# Sequential substitutions in a 65-residue minibinder against a PF06476 family protein

The target is a PF06476 family protein from Acinetobacter; the sequence shown may be one domain of it.

Target sequence: MKKLNLSIIALTLFCSPTYANTDPLKGCTAKKRNIEIQLKHAMLRGNKHEIQGLENALHQNINNCDDADLKAQRTQKVLEKQRKVEKLKVELQQQLAQGDQSKILKKQNKLSKAQDELKQARNELER

Starting binder sequence: MSLPERIVDAAKQVYEPFKDANEGVEDLYNDIKDAIDDGDEKEFREAVAAFAAKFGPDFLDALAQ

Co-folded model of the target and the binder:
């Protein structure tokens, strides 16, 4: 008989996305929000150089930030931090063989700092 | 305050508002501190030069205070 009911179903399928944002505070969107927060603080301080720099950063984010490029940039940072950690492990082994206690401690502290920086870079990749 | 301490303080003042706005600026600041901890003058000059290339006049103004 009549099939007019199908037109109503078709209209409902053209609705805009019906889900809440899965995570709008990630990548370029999160970076934009953080720039906006820092810009508000700079305005409260009245620091003209900070305001101008943050306005420029905001415009660059709005016009040029790409989530894939940002992730690639942060991935490259993780690789650089990994290489630094491996280099420092080798240098610590060499320093242990020489036996200078103060230099050993200094190199151990550098390795610990580099491991923390690697952890932070990995965390930043998920933002 | 010693010159290295003044440089670290000026660099912190200048970079911190841009920490999230500019990728990698915290690393530039940390490289200065690492060079001081290392006691390596060449590393220190290179780290300060890299920081100054990014922040230029703002860094000089902070040092003048």
């Amino acid at each position: 008989m009549k099939k007019l009911n199908l037109s109503i179903i078709a209209l409902t399928l053209f609705c805009s996305p019906t889900y809440a944002n899965t995570d709008p505070l990630k990548g370029c969107t999160a970076k934009k929000r953080n720039i906006e927060i820092q810009l508000k603080h700079a305005m409260l301080r009245g620091n003209k150089h900070e305001i101008q720099g943050l306005e420029n950063a905001l415009h660059q984010n709005i016009n040029n930030c790409d989530d894939a490029d940002l992730k690639a940039q942060r991935t490259q940072k993780v690789l650089e931090k990994q290489r630094k950690v491996e280099k420092l492990k080798v240098e610590l082994q060499q320093q242990l063989a020489q036996g200078d206690q103060s230099k050993i401690l200094k190199k151990q502290n550098k390795l610990s700092k580099a491991q923390d920086e690697l952890k932070q870079a990995r965390n930043e990749l998920e933002r | 305050m010693s010159l290295p301490e003044r440089i670290v303080d000026a660099a912190k003042q200048v970079y911190e508002p841009f920490k999230d706005a500019n990728e990698g600026v915290e690393d530039l600041y940390n490289d200065i501190k690492d060079a001081i901890d290392d006691g390596d003058e060449k590393e220190f000059r290179e780290a300060v030069a890299a920081f100054a290339a990014k922040f230029g006049p703002d860094f000089l103004d902070a040092l003048a205070q």

Nothing here was measured in a laboratory: the structures are computed, and each effect was called from how a structure prediction model scored the interface.

## Trial 1: D27A/D34S

With D27A/D34S, the binder was expected to bind much less tightly than the starting design, which remained the baseline. Both positions lie on the binder's helix 2. In the baseline, Asp27 formed salt bridges with the target's Lys77 and Lys81, and Asp34 formed one with Lys84 while sitting near the like-charged Glu117. The variant's predicted complex was too uncertain for its contacts to be read. A likely reason is the loss of two negative charges facing lysines, though the pair cannot show which loss mattered more.

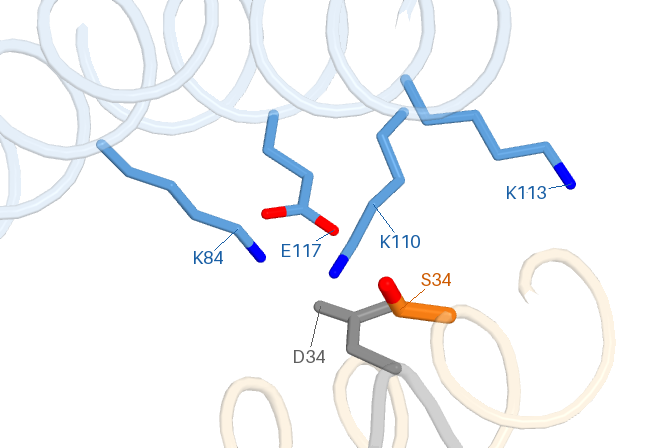
Close-up of D34S with the target's Lys84, Lys110, Lys113 and Glu117; the old side chain is gray, the new one orange and the target's residues blue. The close-ups each come from a single predicted structure, whose polar contacts are dashed; the discussion ignores those that don't recur across predictions.

## Trial 2: D27W

D27W, within the binding region of the binder, was predicted to disfavor binding to the target, by a plain margin. The baseline was unchanged. This substitution tested position 27 alone, replacing the acid that paired with the target's Lys77 and Lys81. No reliable placement emerged for Trp27. Tryptophan is large and aromatic but carries no charge, so it could not replace the salt bridges, which probably accounts for the drop.

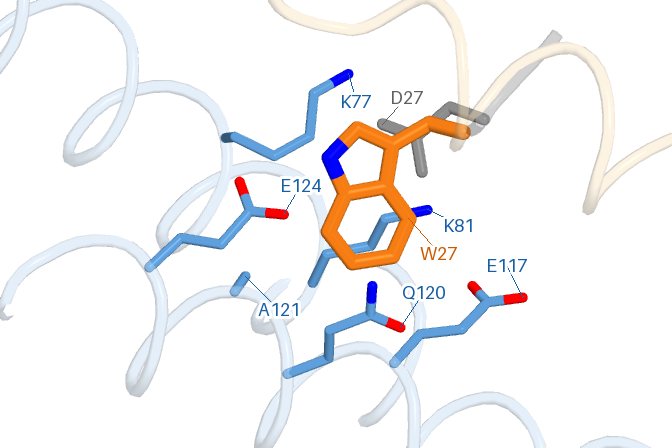
Close-up of D27W with the target's Lys77, Lys81, Glu117, Gln120, Ala121 and Glu124.

## Trial 3: A21P/D37W

Outcome of A21P/D37W: the model predicted a strongly destabilized complex with the target, and the baseline stayed in place. Ala21, on the binder's helix 1, had packed against the target's Ile35. Asp37, on helix 2, had formed a salt bridge with Lys113 and a hydrogen bond from its backbone to Lys106. Neither new residue could be placed with confidence. The uncharged Trp37 could not keep the salt bridge, which may have contributed, but the share due to Pro21 is unknown.

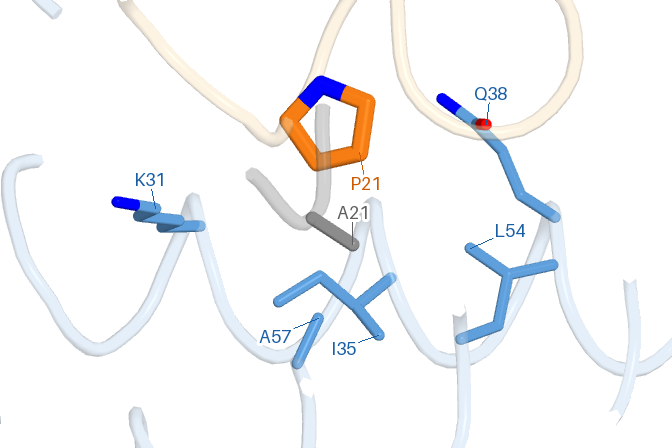
Close-up of A21P with the target's Lys31, Ile35, Gln38, Leu54 and Ala57.

## Trial 4: F18G/D58N

With F18G/D58N, the binder was expected to bind much less tightly, so the baseline was kept. Phe18, on the binder's helix 1, had packed against the target's Glu50, Gly53 and Leu54. Asp58, on helix 3, had packed against His49 and hydrogen-bonded to it. The variant gave no dependable view of either site. Glycine has no side chain with which to replace the phenylalanine ring, a probable cause of at least part of the loss; the effect of Asn58 could not be separated.

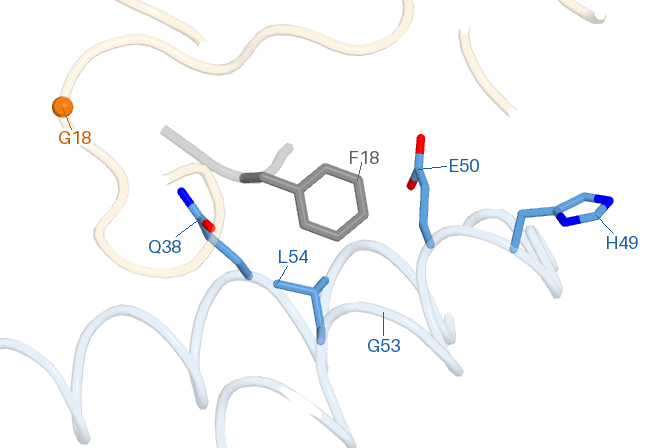
Close-up of F18G, laid onto the earlier design's pose, with the target's Gln38, His49, Glu50, Gly53 and Leu54.

## Trial 5: D61R

D61R, within the binding region of the binder, was predicted to have a neutral influence on binding to the target. The baseline was retained. Asp61, on helix 3, had only marginal contact with the target's His49, and Arg61 had no more. Elsewhere, the binder's Asp58 lost both its hydrogen bond to His49 and its packing there. The reversal of charge probably mattered little because the side chain sat at the edge of the interface in this baseline.

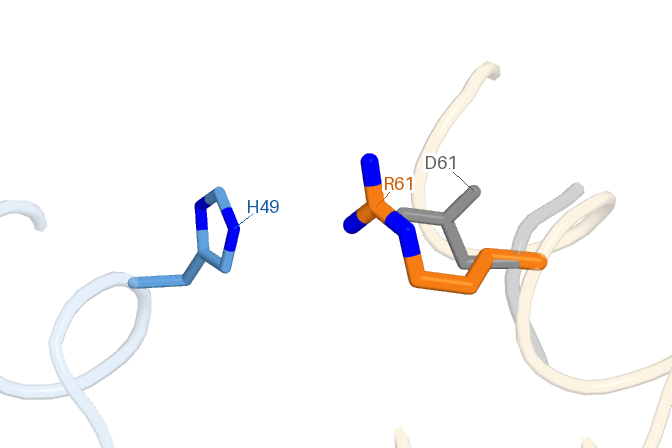
Close-up of D61R with the target's His49.

## Trial 6: N22S

Outcome of N22S: the complex with the target was predicted to be strongly destabilized, and the baseline did not change. Asn22, in the loop after the binder's helix 1, had made only slight contact with the target's Ala57. The position of Ser22 was not resolved with any confidence. Serine is smaller and still polar, so it offered Ala57 little, but so modest a starting contact does not explain so large a predicted loss.

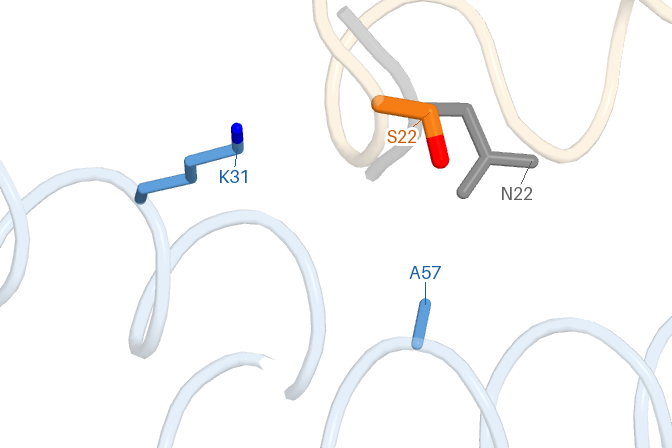
Close-up of N22S with the target's Lys31 and Ala57.

## Trial 7: M1Q/N22F

With M1Q/N22F, the binder was expected to bind more tightly, and both substitutions were carried forward into a new baseline. Residue 1, in the binder's N-terminal loop, had no steady contact with the target before or after the change. At position 22, the slight touch of asparagine became packing of Phe22 against the target's Ala57, while Ala21 lost its packing on Ile35. A larger, nonpolar side chain probably suits Ala57 better, although the two substitutions were not tested apart.

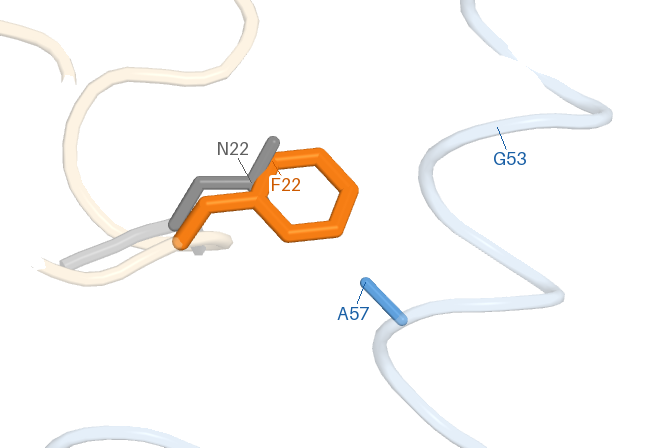
Close-up of N22F with the target's Gly53 and Ala57.

## Trial 8: D20Q

D20Q, within the binding region of the binder, was predicted to disfavor binding to the target, by a plain margin. The baseline from trial 7 stood. Asp20, on helix 1, had packed against the target's Asn34, and Gln20 did the same. The binder's Asp37 even gained a backbone hydrogen bond to Lys106. The contacts therefore do not explain the result; the loss of a negative charge opposite a lysine-rich target is one possible reason.

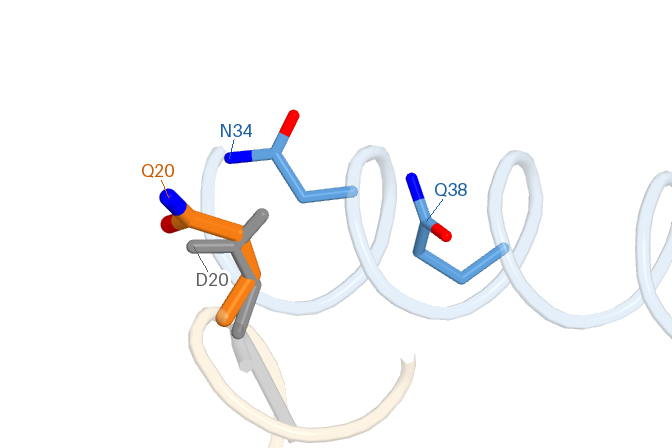
Close-up of D20Q with the target's Asn34 and Gln38.

## Trial 9: P17A

Outcome of P17A: the complex with the target was predicted to be stabilized, and Ala17 was carried forward. Residue 17, on the binder's helix 1, kept its packing on the target's Glu50 and its backbone hydrogen bond to Gln38. Ala21 gained a backbone hydrogen bond to Gln38, and the side chain of Asp58 exchanged its hydrogen bond to His49 for one to the backbone of Glu50. Asp27 also came near the like-charged Glu117. A small side chain appears to be enough at position 17, though the direct contacts do not account for the gain.

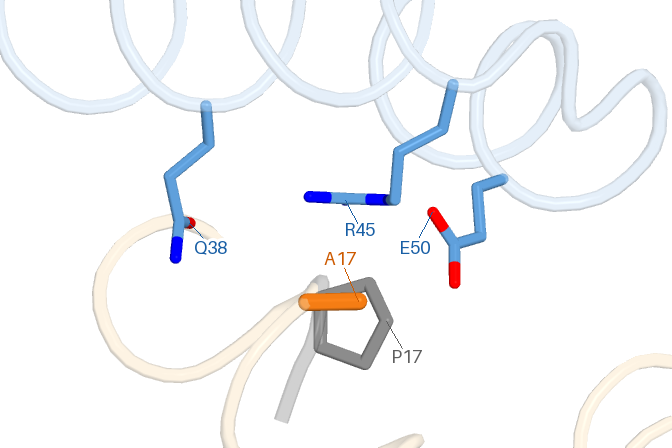
Close-up of P17A with the target's Gln38, Arg45 and Glu50.

## Trial 10: E23Q/D27G

With E23Q/D27G, the binder was expected to bind much less tightly, and the baseline from trial 9 was kept. Glu23, in the loop after helix 1, had formed salt bridges with the target's Lys31 and Arg74 and packed on Leu70 and Gln73, despite the nearby Glu124. Asp27 had paired with Lys77 and Lys81. The modelled variant was too uncertain to show what replaced these contacts. Removing two acids from a basic patch is the likely cause, with the individual shares unresolved.

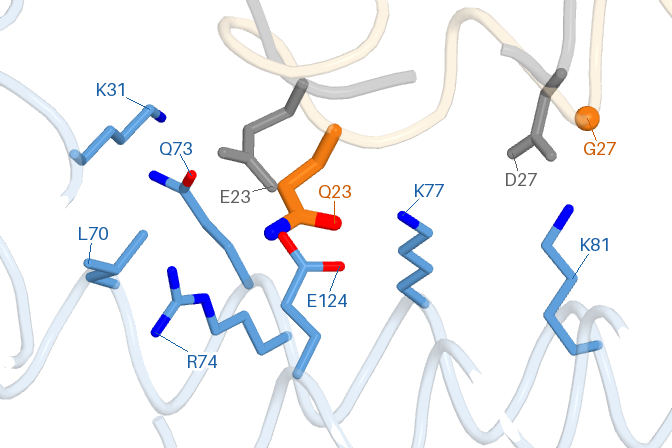
Close-up of E23Q/D27G with the target's Lys31, Leu70, Gln73, Arg74, Lys77, Lys81 and Glu124.

## Trial 11: E16D

E16D, within the binding region of the binder, was predicted to have a neutral influence on binding to the target. The baseline did not move. Residue 16, on helix 1, reached the target's Gln38 through a backbone hydrogen bond, which persisted in the variant. The substitution also preserved the negative charge and shortened the side chain only slightly, in keeping with the absence of any clear effect.

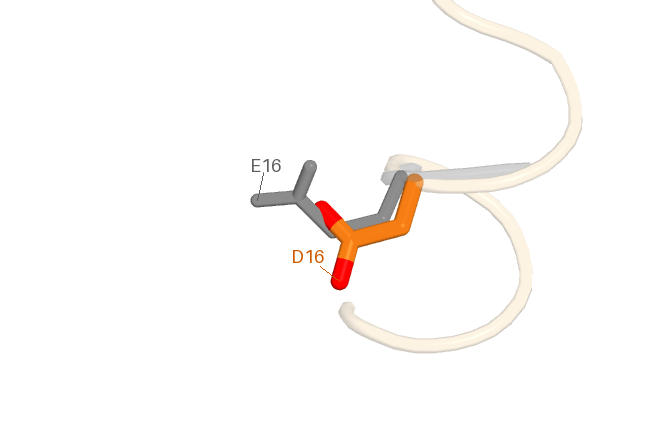
Close-up of E16D, where no target residue is close enough to be drawn.

## Trial 12: F18L

Outcome of F18L: the complex with the target was predicted to be strongly destabilized, and Phe18 stayed in the baseline. This trial isolated position 18, where the binder's phenylalanine packed on the target's Glu50, Gly53 and Leu54. Leu18 could not be placed reliably. Leucine is nonpolar too, but smaller and not aromatic, which suggests that the size or the flat ring of phenylalanine is needed here.

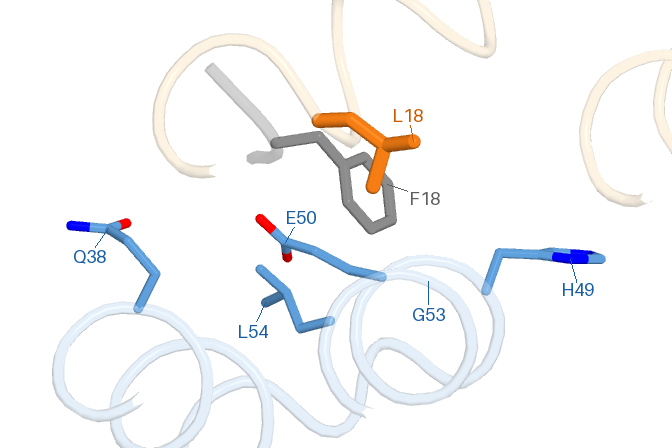
Close-up of F18L with the target's Gln38, His49, Glu50, Gly53 and Leu54.

## Trial 13: D20Q/A21S

With D20Q/A21S, the binder was expected to bind much less tightly, so the baseline was again retained. On the binder's helix 1, Asp20 had packed on the target's Asn34 and Gln38, and both residues had made backbone hydrogen bonds to Gln38. None of this could be read with confidence in the variant. The lost negative charge at position 20 may have contributed, as D20Q alone had also been unfavorable on an earlier baseline. The effect of Ser21 was not isolated.

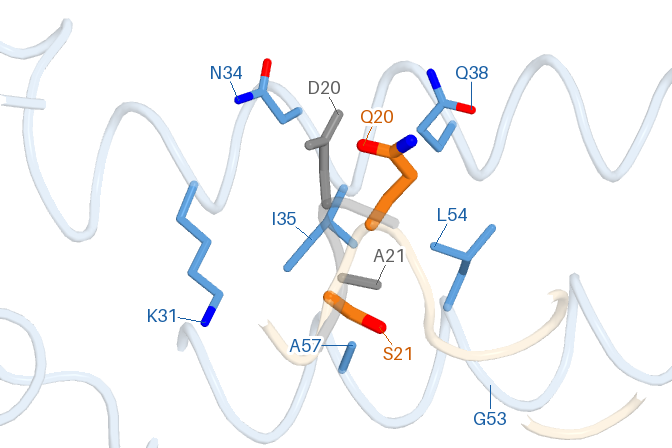
Close-up of D20Q/A21S with the target's Lys31, Asn34, Ile35, Gln38, Gly53, Leu54 and Ala57.

## Trial 14: D58Y

D58Y, within the binding region of the binder, was predicted to favor binding to the target, and Tyr58 was carried forward. On helix 3, Asp58 had packed on the target's His49 and hydrogen-bonded to the backbone of Glu50. Tyr58 packed on Asn47, His49 and Glu50 and kept a hydrogen bond to Glu50. The binder's Asp61 gained a hydrogen bond to Asn47, and Asp27 packed on Lys77. In exchange, the backbone hydrogen bonds of Ala17 and Ala21 to Gln38 and the salt bridge of Asp34 with Lys113 disappeared. The larger aromatic side chain, still able to hydrogen-bond, probably explains the gain.

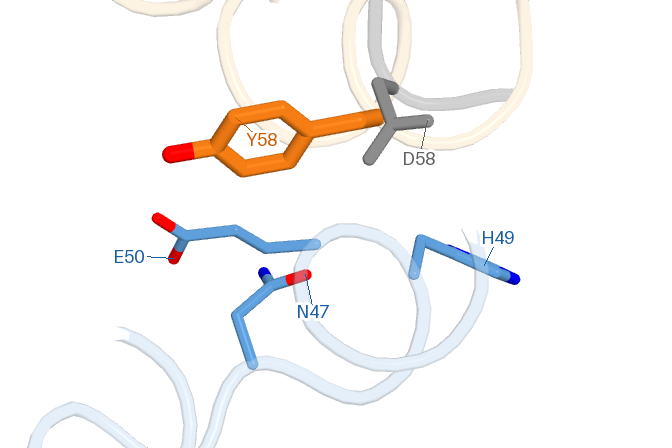
Close-up of D58Y with the target's Asn47, His49 and Glu50.

## Trial 15: Y58H/D61E

Outcome of Y58H/D61E: the complex with the target was predicted to be strongly destabilized, leaving the baseline from trial 14 in place. His58 packed only on the target's His49, losing Asn47 and Glu50. Glu61 still packed on His49 but lost the hydrogen bonds that Asp61 had made to Asn47 and His49. New backbone hydrogen bonds from the binder's residues 16, 17 and 20 to Gln38 did not compensate. Histidine's smaller ring may cover too little here, but the two changes cannot be separated.

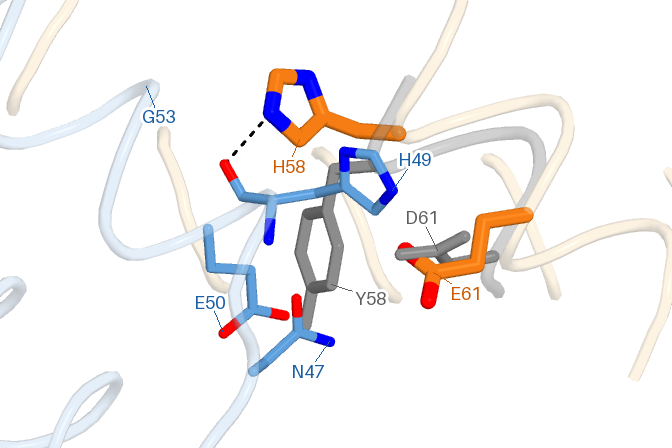
Close-up of Y58H/D61E with the target's Asn47, His49, Glu50 and Gly53.

## Trial 16: P57V

With P57V, the binder was expected to bind much less tightly, and Pro57 was kept. Both proline and valine, on the binder's helix 3, packed on the target's His49. The difference appeared next door, where Tyr58 lost its packing on Asn47 and Glu50. Backbone hydrogen bonds to Gln38 again appeared from residues 16, 17 and 20. The loss of Tyr58's contacts is the likeliest explanation, since the direct contact of residue 57 survived.

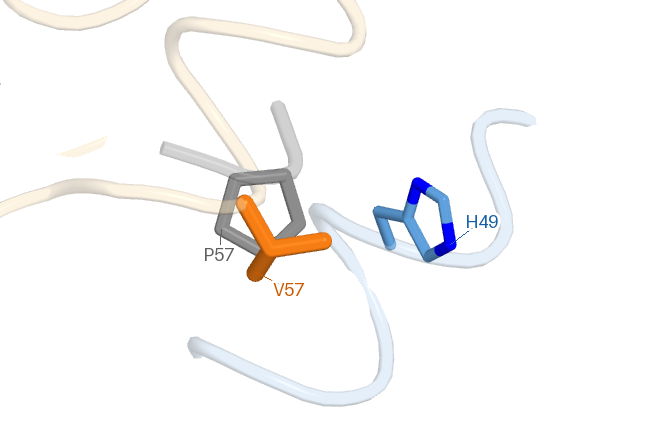
Close-up of P57V with the target's His49.

## Final design

The best design overall was the baseline set in trial 14, which carries M1Q, P17A, N22F and D58Y. It was predicted to bind far better than the starting design, with a confidently modelled interface.

Final binder sequence: QSLPERIVDAAKQVYEAFKDAFEGVEDLYNDIKDAIDDGDEKEFREAVAAFAAKFGPYFLDALAQ

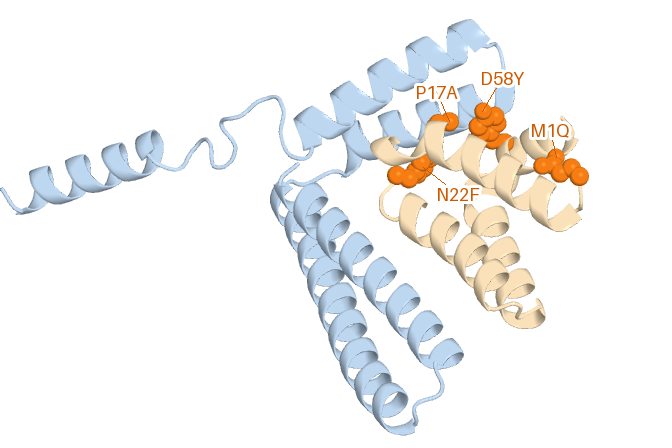
The whole final complex, with the target pale blue, the binder pale orange and the side chains that differ from the start shown as orange spheres.

## What this target wants from a binder

The predictions favor a binder that pairs acidic side chains with the target's basic residues and sets aromatic ones against its less charged surface. In the final model, the binder's Glu23 met Lys31 and Arg74, Asp27 met Lys77 and Lys81, Asp37 met Lys113, Asp38 met Lys110, and Asp20 met Arg127. The case for an acid is clearest at positions 27 and 20, where single substitutions were unfavorable. At 23 and 37 it rests on paired changes, and position 38 was never tested. Asp34 is less certain: it ended near Glu117 without a salt bridge, and its only trial was a paired one.

Position 18 called for phenylalanine, against Glu50 and Leu54; both glycine and leucine fared badly, though glycine was tested only in a pair. Position 22 favored phenylalanine against Ala57 and disfavored serine, with the caveat that Phe22 arrived together with M1Q. Position 58 favored tyrosine, which spans Asn47, His49 and Glu50, and the neighboring Pro57 is best left alone.

Other positions were more forgiving. Alanine sufficed at 17, and aspartate could stand in for glutamate at 16. Arginine was tolerated at 61 in the starting design, but that was before Asp61 gained its hydrogen bonds beside Tyr58. The predictions advise against stripping acids from the lysine-facing surface or shrinking the aromatic contacts. They also caution against counting backbone hydrogen bonds to Gln38 as a sign of success, since these appeared in unfavorable variants and partly vanished in the best one.